A surface made largely of small residues and exposed backbone offers an antibody few large side chains to grip, so the binder must fit it closely while accommodating the polar and charged groups around it. The site examined here posed that problem: it spanned helices and connecting loops of a helix-turn-helix domain protein from Selenomonadales.

Target sequence: MKPDYVVIGLRLKEARNQVKITQQELAAFAGVSVSYVKNTERGGKPSLEYLLSVAEKCNKTIDWLLNRVHSDNKSQTQEVEAIFDPDLKQMVDVLKKLMESDNQHLRGWTIIQFQNAFKEHYTATDD

Starting antibody Fv: VH: EVQLVQSGAEVKKPGESLKISCRGSGYSSTDYHIGWVRQMPGKGLEWMGIIHIEFSVIRYSPSFQGQVTISADKSINTAYLQWSSLKASDTAMYYCARLKPSDSSPFGWLDYWGQGTLVTVSS VL: DIQMTQSPSSLSASVGDRVTITCRASQSILSYLNWYQQKPGKTPKLLIYAASTLQSGVPSRFSGSGSGTDFTLTISSLQPEDFATYYCQQALFSSSFSFGQGTKVEIK

Co-folded model of the target and the binder:
């Protein structure tokens, strides 16, 4: 699936506008230049670290920023589940770290271990 | 002519308070953070924390969280480092430095440094 | 959080020598590493940022390399003004910055 960076940029801009901060303030929070913020809002490719900073500062989920959900991500059910399940949060955080590794062997190994551990629950695709 | 000018050397006793300053000039404060770095006598550089003066974005090194207060006065483009109760182990040179952010990633480097403020704490 | 370990802690070298200093991070920092020079009694000075990019005004005898966890600063032909202490710094903004313990380069 190819991300639509123009649409993602519009959502980044919308998220920033909804919390009423400037590009300069978001840049200060995320530790990037103002030029970086401007570029991402115009369709430039944001880093994952930047997306996490925007999600935190602007109270959005990554899925909303990536245009994968059309409604606001302020569902009470979703917030409550994320807040109250520390075991799930820890599992997700570890998987995010491993999948974000520059080491492609570590990334590949992680996928294989997850598939093997949960084989019975994993939706099969053609080989 | 980017300049970071720090306040003068201090001689203090344990238990006293202290606030030292770092005043920037020659650049737009909206574009840069100011970091604080400690160097104990004969030792290396230690990261203390960072502030964005315009937007009051503050981050502390875990080793210094709760040990010092970083603050600013944006009207005079000045960052501060403050102790409520000094210890002899606070004897060190304290540098401020300007963090230049990357255009491409959440990364930066300290491109201009203040002259340092020597703080001596002895009974 | 991220520890930076430099090697060696000190070295003695002659003018004209090739000097190599290494820096190891406790976890990957991609290329988000800077090098600083501090002469005795002076403020630190930025030499290299993003592992390998020379700061403006820094002589071409300085070079940096590496990514991930292992980084190297090289001085191809040591000059009298290069006798100083050198520090690496990881600068990933999402975590706290940290410095290596320093490498002192002395006259042999």
């Amino acid at each position: 699936m190819k991300p639509d960076y123009v649409v993602i940029g519009l959502r980044l801009k919308e998220a920033r506008n909804q919390v009423k901060i400037t590009q300069q303030e978001l840049a200060a929070f995320a530790g990037v230049s103002v030029s970086y913020v401007k570029n991402t809002e115009r369709g430039g490719k944001p880093s994952l670290e930047y997306l996490l900073s925007v999600a935190e500062k602007c109270n959005k989920t990554i899925d909303w920023l990536l245009n994968r959900v059309h409604s606001d991500n302020k569902s009470q059910t979703q917030e409550v589940e994320a807040i109250f399940d520390p075991d799930l949060k820890q599992m997700v955080d570890v998987l995010k770290k491993l999948m974000e590794s520059d080491n492609q062997h570590l990334r590949g190994w992680t996928i294989i271990q997850f598939q093997n551990a949960f084989k019975e629950h994993y939706t099969a695709t053609d080989d | 002519e980017v300049q970071l000018v720090q306040s003068g050397a201090e001689v203090k006793k344990p238990g006293e308070s202290l606030k030292i300053s770092c005043r920037g000039s020659g650049y737009s404060s909206t574009d840069y953070h100011i970091g604080w770095v400690r160097q104990m006598p004969g030792k290396g550089l230690e990261w203390m924390g960072i502030i964005h003066i315009e937007f009051s974005v503050i981050r502390y090194s875990p080793s210094f969280q709760g040990q010092v207060t970083i603050s600013a006065d944006k009207s005079i483009n000045t960052a501060y480092l403050q102790w409520s109760s000094l210890k002899a182990s606070d004897t060190a040179m304290y540098y401020c430095a300007r963090l230049k952010p990357s255009d491409s990633s959440p990364f930066g480097w300290l491109d201009y440094w203040g002259q340092g403020t020597l703080v001596t704490v002895s009974s | 959080d991220i520890q930076m370990t430099q090697s060696p802690s000190s070295l003695s070298a002659s003018v004209g020598d090739r000097v190599t200093i290494t820096c190891r991070a406790s976890q990957s920092i991609l290329s988000y590493l800077n090098w600083y020079q501090q002469k005795p009694g002076k403020t630190p000075k930025l030499l290299i940022y993003a592992a390998s990019t020379l700061q403006s005004g820094v002589p071409s005898r300085f070079s940096g390399s590496g990514s991930g966890t292992d980084f190297t600063l090289t001085i191809s032909s040591l000059q009298p003004e290069d006798f100083a202490t050198y520090y690496c710094q990881q600068a990933l903004f999402s975590s706290s910055f940290s410095f290596g313990q320093g490498t002192k380069v002395e006259i042999k």

Binder residues are marked HC (heavy chain) or LC (light chain) and numbered sequentially along each chain; unmarked residues belong to the target. All structures and binding outcomes were computer predictions, not laboratory measurements.

In the starting model, HC His33, His52, Phe55 and Val57 converged on the target's Ala28. CDR-H3 ran past Val32, Ser33 and Glu49, while LC Phe93 covered Ala30 and Gly31. Each step was made on the running best and compared with it.

## Step 1: HC Ser104Tyr and LC Phe93Leu

HC Ser104, in CDR-H3, only grazed Tyr36, whereas LC Phe93, in CDR-L3, packed against Ala30 and Gly31. The variant ranked worse and was set aside. It could not be placed reliably on the target, so its contacts were unknown. Leucine may have covered these small residues less well than a flat ring, or the tyrosine may have crowded CDR-H3.

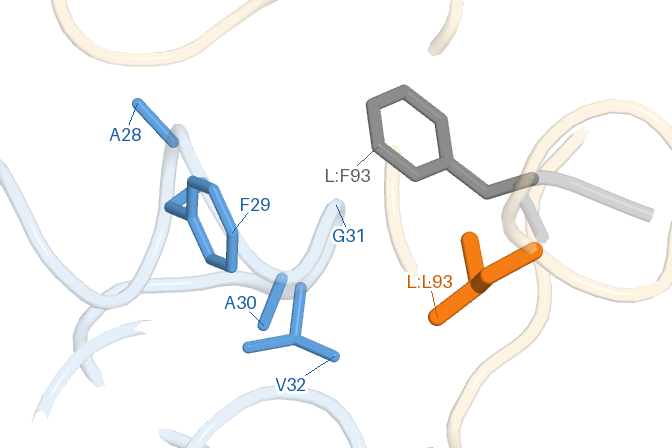
LC Phe93Leu near target residues Ala28 to Val32, with the old side chain gray, the new one orange and the target blue. Only one of the repeated predictions is pictured each time, with dashes for its possible hydrogen bonds; the text follows the consensus of the predictions, so the two can differ.

## Step 2: LC Leu30Phe and LC Phe93Ile

LC Leu30, in CDR-L1, had no persistent contact with the target, and LC Phe93 lay on Ala30 and Gly31. This pair also scored below the starting design, again without a trustworthy binding geometry. Both variants with an aliphatic residue at LC 93 had now fallen behind, suggesting that the ring mattered, although each carried a second substitution.

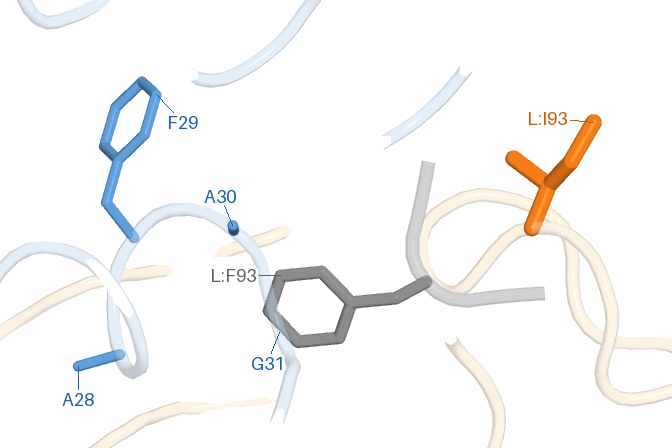
LC Phe93Ile beside the target's Ala28, Phe29, Ala30 and Gly31.

## Step 3: HC Thr30Ala and HC Val57Met

HC Thr30, in CDR-H1, made no lasting target contact, while HC Val57, in CDR-H2, rested against Ala28 and Phe29. Predicted binding was stronger, and this variant became the running best.

HC Ala30 packed against Gln24, and the neighboring HC Asp31 gained a hydrogen bond to that glutamine. HC Met57 kept the valine's partners, although HC Arg59 lost its hydrogen bond to the Phe29 backbone. A smaller residue may have let CDR-H1 approach Gln24, and flexible methionine may have fitted the nonpolar patch better; their contributions were not separated.

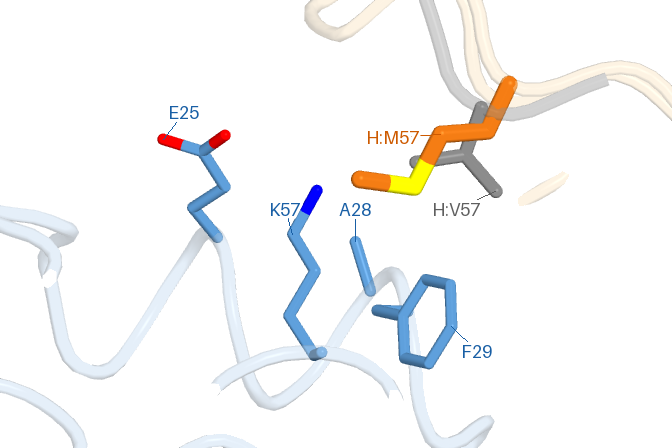
HC Val57Met with the target's Glu25, Ala28, Phe29 and Lys57.

## Step 4: HC Asp103Trp and HC Ser105Ala

Within CDR-H3, HC Asp103 hydrogen-bonded to Ser33, and HC Ser105 brushed Gly31, Val32 and Tyr36. The substitutions were predicted to be highly damaging and were discarded. No dependable arrangement of the complex emerged. Replacing a small hydrogen-bond acceptor with a bulky indole plausibly disrupted the fit at Ser33, though the alanine could also have contributed.

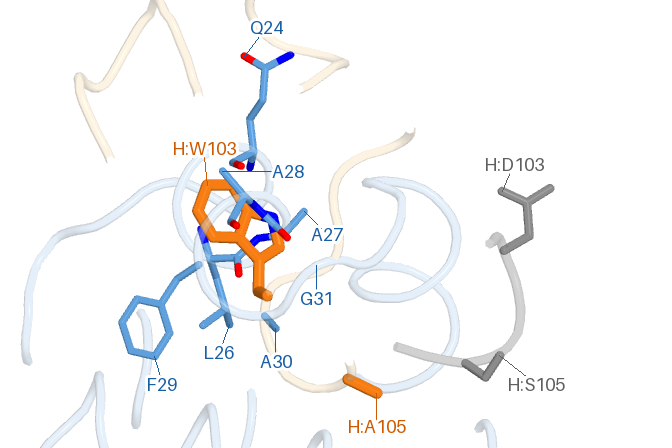
HC Asp103Trp and HC Ser105Ala, overlaid on the earlier design's pose, with the target's Gln24 and Leu26 to Gly31.

## Step 5: HC Ser105Gly

This substitution removed the side chain of HC Ser105, which lay at the margin of Gly31, Val32 and Tyr36. The variant scored far above the running best and replaced it. Glycine touched the same residues just as lightly, so the contacts did not explain the gain. It may have allowed a backbone conformation that seated CDR-H3 more comfortably against the target.

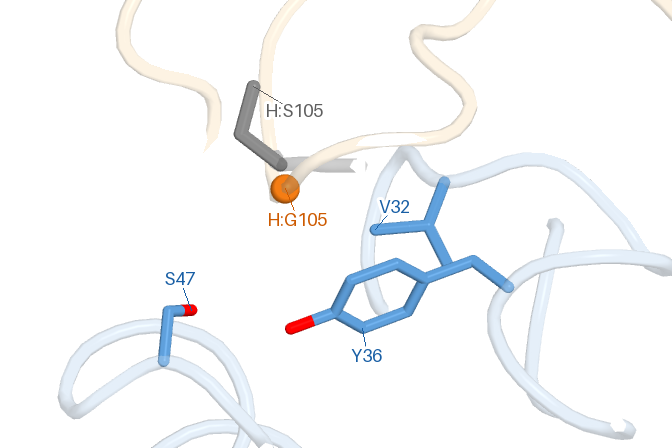
HC Ser105Gly near the target's Val32, Tyr36 and Ser47.

## Step 6: HC His33Tyr and HC Phe107Tyr

HC His33, in CDR-H1, packed on Ala28 and hydrogen-bonded to its backbone. HC Phe107, in CDR-H3, formed a main-chain hydrogen bond with Gly31. The variant ranked much worse and was not kept. Both tyrosines preserved these interactions, leaving no evident cause among the contacts. The larger ring at HC 33 or the added hydroxyl at HC 107 may have been hard to accommodate.

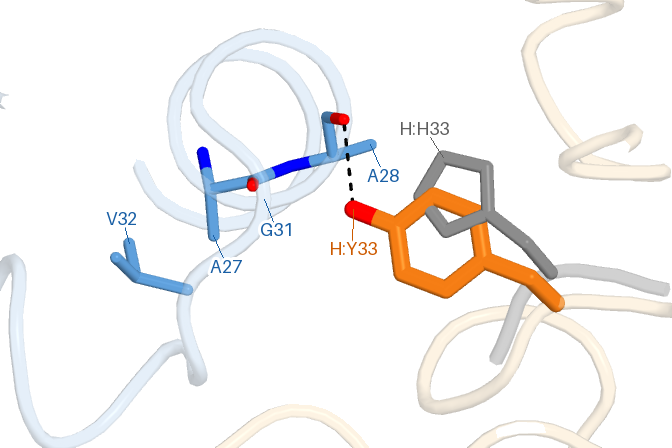
HC His33Tyr with the target's Ala27, Ala28, Gly31 and Val32.

## Step 7: HC Met57Arg

HC Met57 presented a nonpolar side chain to Ala28 and Phe29. Arginine here was expected to hurt binding greatly, so methionine stayed. The arginine still reached Phe29 but lost Ala28 and brought its positive charge close to the target's Lys57. Repulsion and poorer packing were the likely causes, consistent with uncharged valine and methionine both having suited this patch.

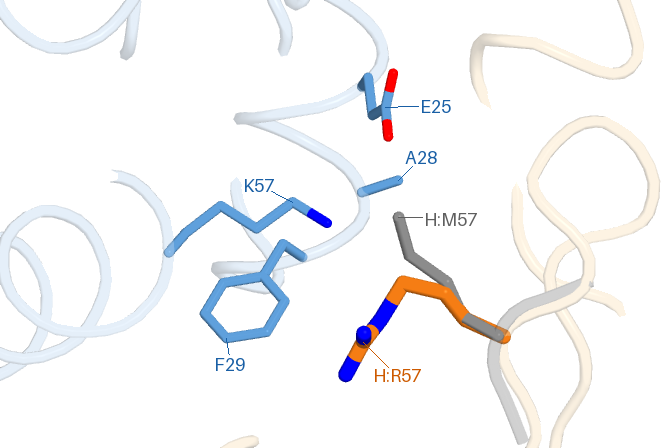
HC Met57Arg among the target's Glu25, Ala28, Phe29 and Lys57.

## Step 8: HC His52Tyr and LC Leu92Ala

HC His52, in CDR-H2, packed against Ala28, and LC Leu92, in CDR-L3, skimmed Glu49. Predicted binding was much weaker, and the pair was dropped.

HC Tyr52 retained Ala28 and hydrogen-bonded to Gln24, while LC Ala92 fell out of steady contact. However, HC Ala30 and Asp31 lost their hold on Gln24, and HC His33 lost its bond to the Ala28 backbone. The longer tyrosine may have gained its hydrogen bond by displacing CDR-H1.

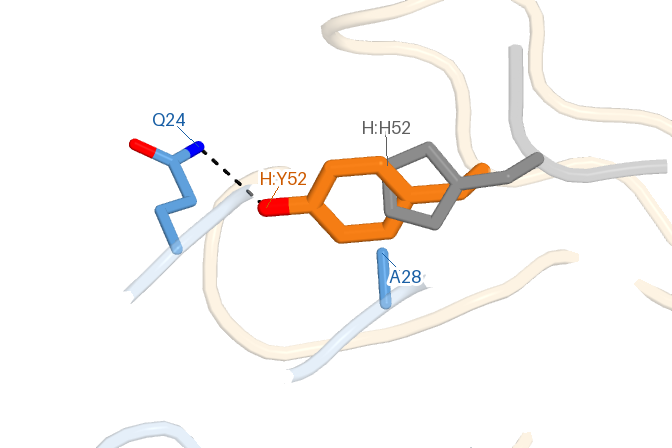
HC His52Tyr beside the target's Gln24 and Ala28.

## Step 9: HC Gly105Ser and LC Leu30Gly

HC Gly105, lightly touching Gly31, Val32 and Tyr36, was returned to serine, and LC Leu30, which had no regular target partner, became glycine. The result scored below the running best, which was retained. Neither position changed its contacts. The direction agreed with the preference for glycine at HC 105 isolated in step 5, though the LC substitution may also have played a part.

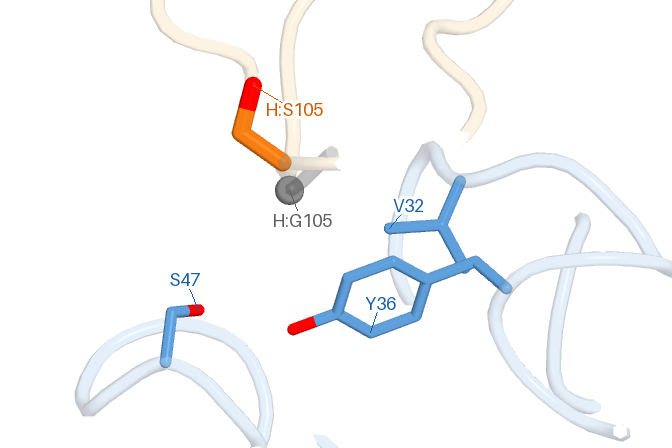
HC Gly105Ser with the target's Val32, Tyr36 and Ser47.

## Step 10: HC Gly105Leu and LC Leu92Trp

Both substitutions added bulk at points of light contact: HC Gly105 by Gly31, Val32 and Tyr36, and LC Leu92 by Glu49. The variant ranked far worse and was set aside. HC Leu105 no longer touched Tyr36, LC Trp92 merely grazed Glu49, and HC Pro106 lost its packing against Val32. The extra bulk bought no closer contact, and the leucine may have distorted CDR-H3.

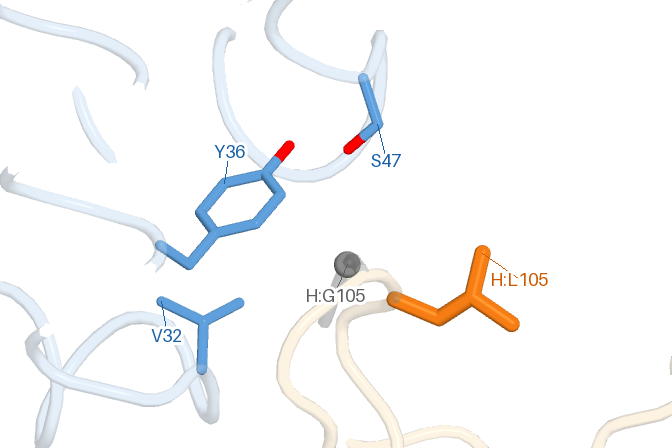
HC Gly105Leu near the target's Val32, Tyr36 and Ser47.

## Step 11: HC Pro106Gly

HC Pro106, in CDR-H3, packed against Val32 and Glu49. Its replacement was predicted to be damaging, and proline was kept. Glycine lost Glu49 and only brushed Gly31 and Val32. The proline ring probably supplied both a compact packing surface and a backbone restraint, so the flexibility favored one position earlier did not carry over.

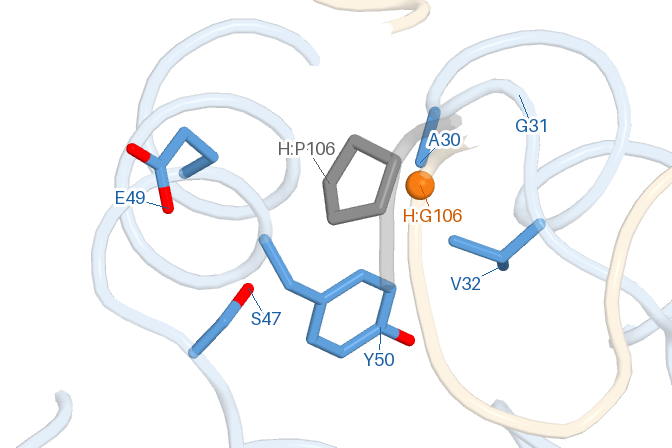
HC Pro106Gly with the target's Ala30 to Val32, Ser47, Glu49 and Tyr50.

## Step 12: HC Pro106Ile and LC Tyr32Gln

HC Pro106 sat against Val32 and Glu49, whereas LC Tyr32, in CDR-L1, had no stable target contact. This combination scored far below the running best and was discarded. Isoleucine, like glycine, made only glancing contact with Gly31 and Val32, suggesting that nonpolar bulk could not reproduce proline's shape. LC Gln32 did not engage the target, although an indirect effect remained possible.

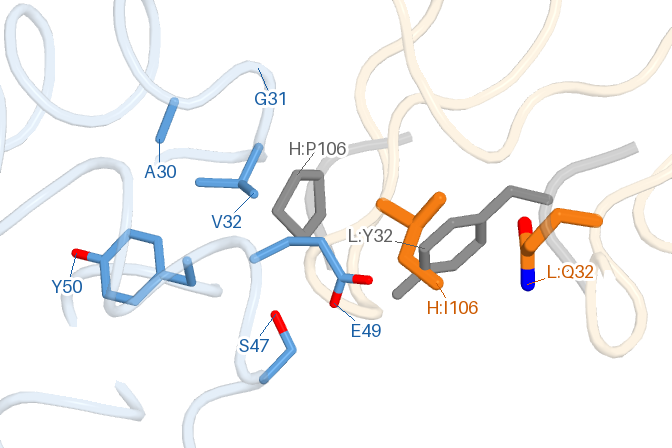
HC Pro106Ile and LC Tyr32Gln, shown with the target's Ala30 to Val32, Ser47, Glu49 and Tyr50.

## Step 13: LC Leu30Tyr and LC Ser96Pro

Neither LC Leu30 in CDR-L1 nor LC Ser96 in CDR-L3 contacted the target consistently. Together the substitutions were predicted to be advantageous, and both entered the running best.

LC Tyr30 packed against Glu49 and hydrogen-bonded to it. Tyrosine suits a glutamate because its ring can lie along the side chain while its hydroxyl donates to the carboxylate. LC Pro96 stayed out of contact but may have stiffened CDR-L3, so the gain could not be assigned to tyrosine alone.

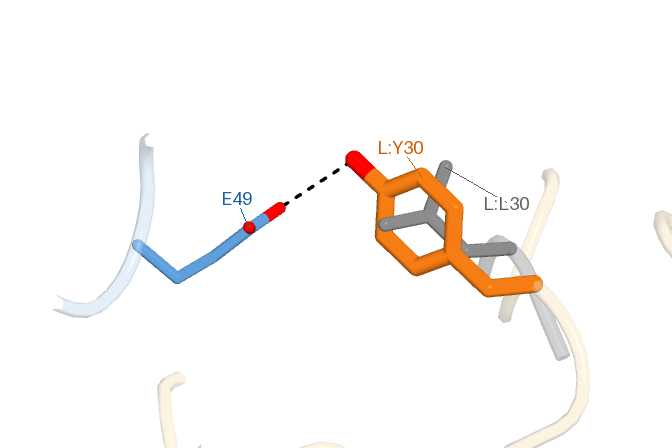
LC Leu30Tyr beside the target's Glu49.

## Step 14: HC Phe55Lys and LC Tyr30Arg

HC Phe55, in CDR-H2, lay across Gln24, Glu25 and Ala28, and LC Tyr30 engaged Glu49 by packing and hydrogen bonding. Predicted binding became far weaker, and both aromatic residues were retained. LC Arg30 formed a salt bridge with Glu49, but HC Lys55 packed only against Glu25. Exposed charges are already well solvated, so pairing them may have repaid little of the lost ring packing.

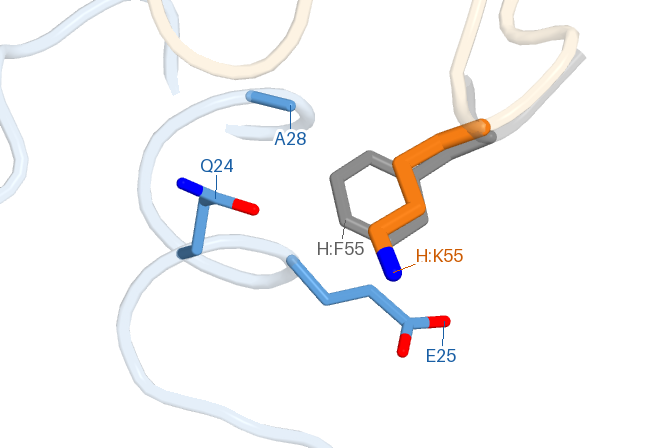
HC Phe55Lys with the target's Gln24, Glu25 and Ala28.

## Step 15: HC Pro106Leu and LC Phe93Trp

HC Pro106 contacted Val32 and Glu49, and LC Phe93 covered Ala30 and Gly31. Enlarging both was expected to hurt considerably, and the running best stood.

Each kept its partners: HC Leu106 also reached Tyr50, and LC Trp93 added hydrogen bonding to the Phe29 and Ala30 backbone. Yet HC Phe107 lost its main-chain bond with Gly31, and LC Tyr30 stopped packing on Glu49. The larger residues may have shifted the loops, costing more than their new contacts provided.

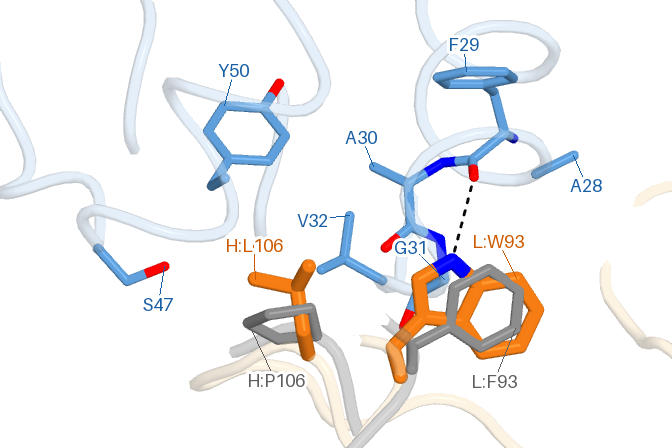
HC Pro106Leu and LC Phe93Trp with the target's Ala28 to Val32, Ser47 and Tyr50.

## The final design and the target's preferences

The best design overall came from step 13 and carried HC Thr30Ala, Val57Met and Ser105Gly with LC Leu30Tyr and Ser96Pro. It ranked far better than the start, and its interface was modelled with confidence.

Final sequence: VH: EVQLVQSGAEVKKPGESLKISCRGSGYSSADYHIGWVRQMPGKGLEWMGIIHIEFSMIRYSPSFQGQVTISADKSINTAYLQWSSLKASDTAMYYCARLKPSDSGPFGWLDYWGQGTLVTVSS VL: DIQMTQSPSSLSASVGDRVTITCRASQSIYSYLNWYQQKPGKTPKLLIYAASTLQSGVPSRFSGSGSGTDFTLTISSLQPEDFATYYCQQALFSSPFSFGQGTKVEIK

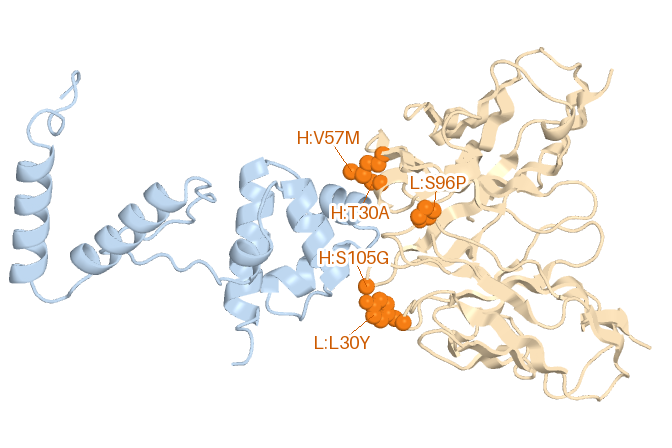
The whole final complex, with the target pale blue, the binder pale orange and side chains differing from the start as orange spheres.

The predictions favored a close fit around Ala28, with histidines at HC 33 and 52, phenylalanine at HC 55 and an uncharged, nonpolar residue such as methionine at HC 57. HC Ala30 and Asp31 engaged Gln24. In CDR-H3, HC Pro101 packed on Val32 and Ser33, HC Ser102 and Asp103 hydrogen-bonded to Ser33, and the HC Phe107 backbone paired with Gly31. The light chain contributed a phenyl ring at LC 93 over Ala30 and Gly31, and tyrosine at LC 30 against Glu49.

The clearest preferences, established by single substitutions, were glycine at HC 105, proline at HC 106 and avoidance of positive charge near the target's Lys57. Less certainly, because the substitutions were paired, the predictions disfavored added bulk in CDR-H3 or around Ala28, trading aromatic rings for charges, and gaining new contacts at the expense of existing backbone hydrogen bonds.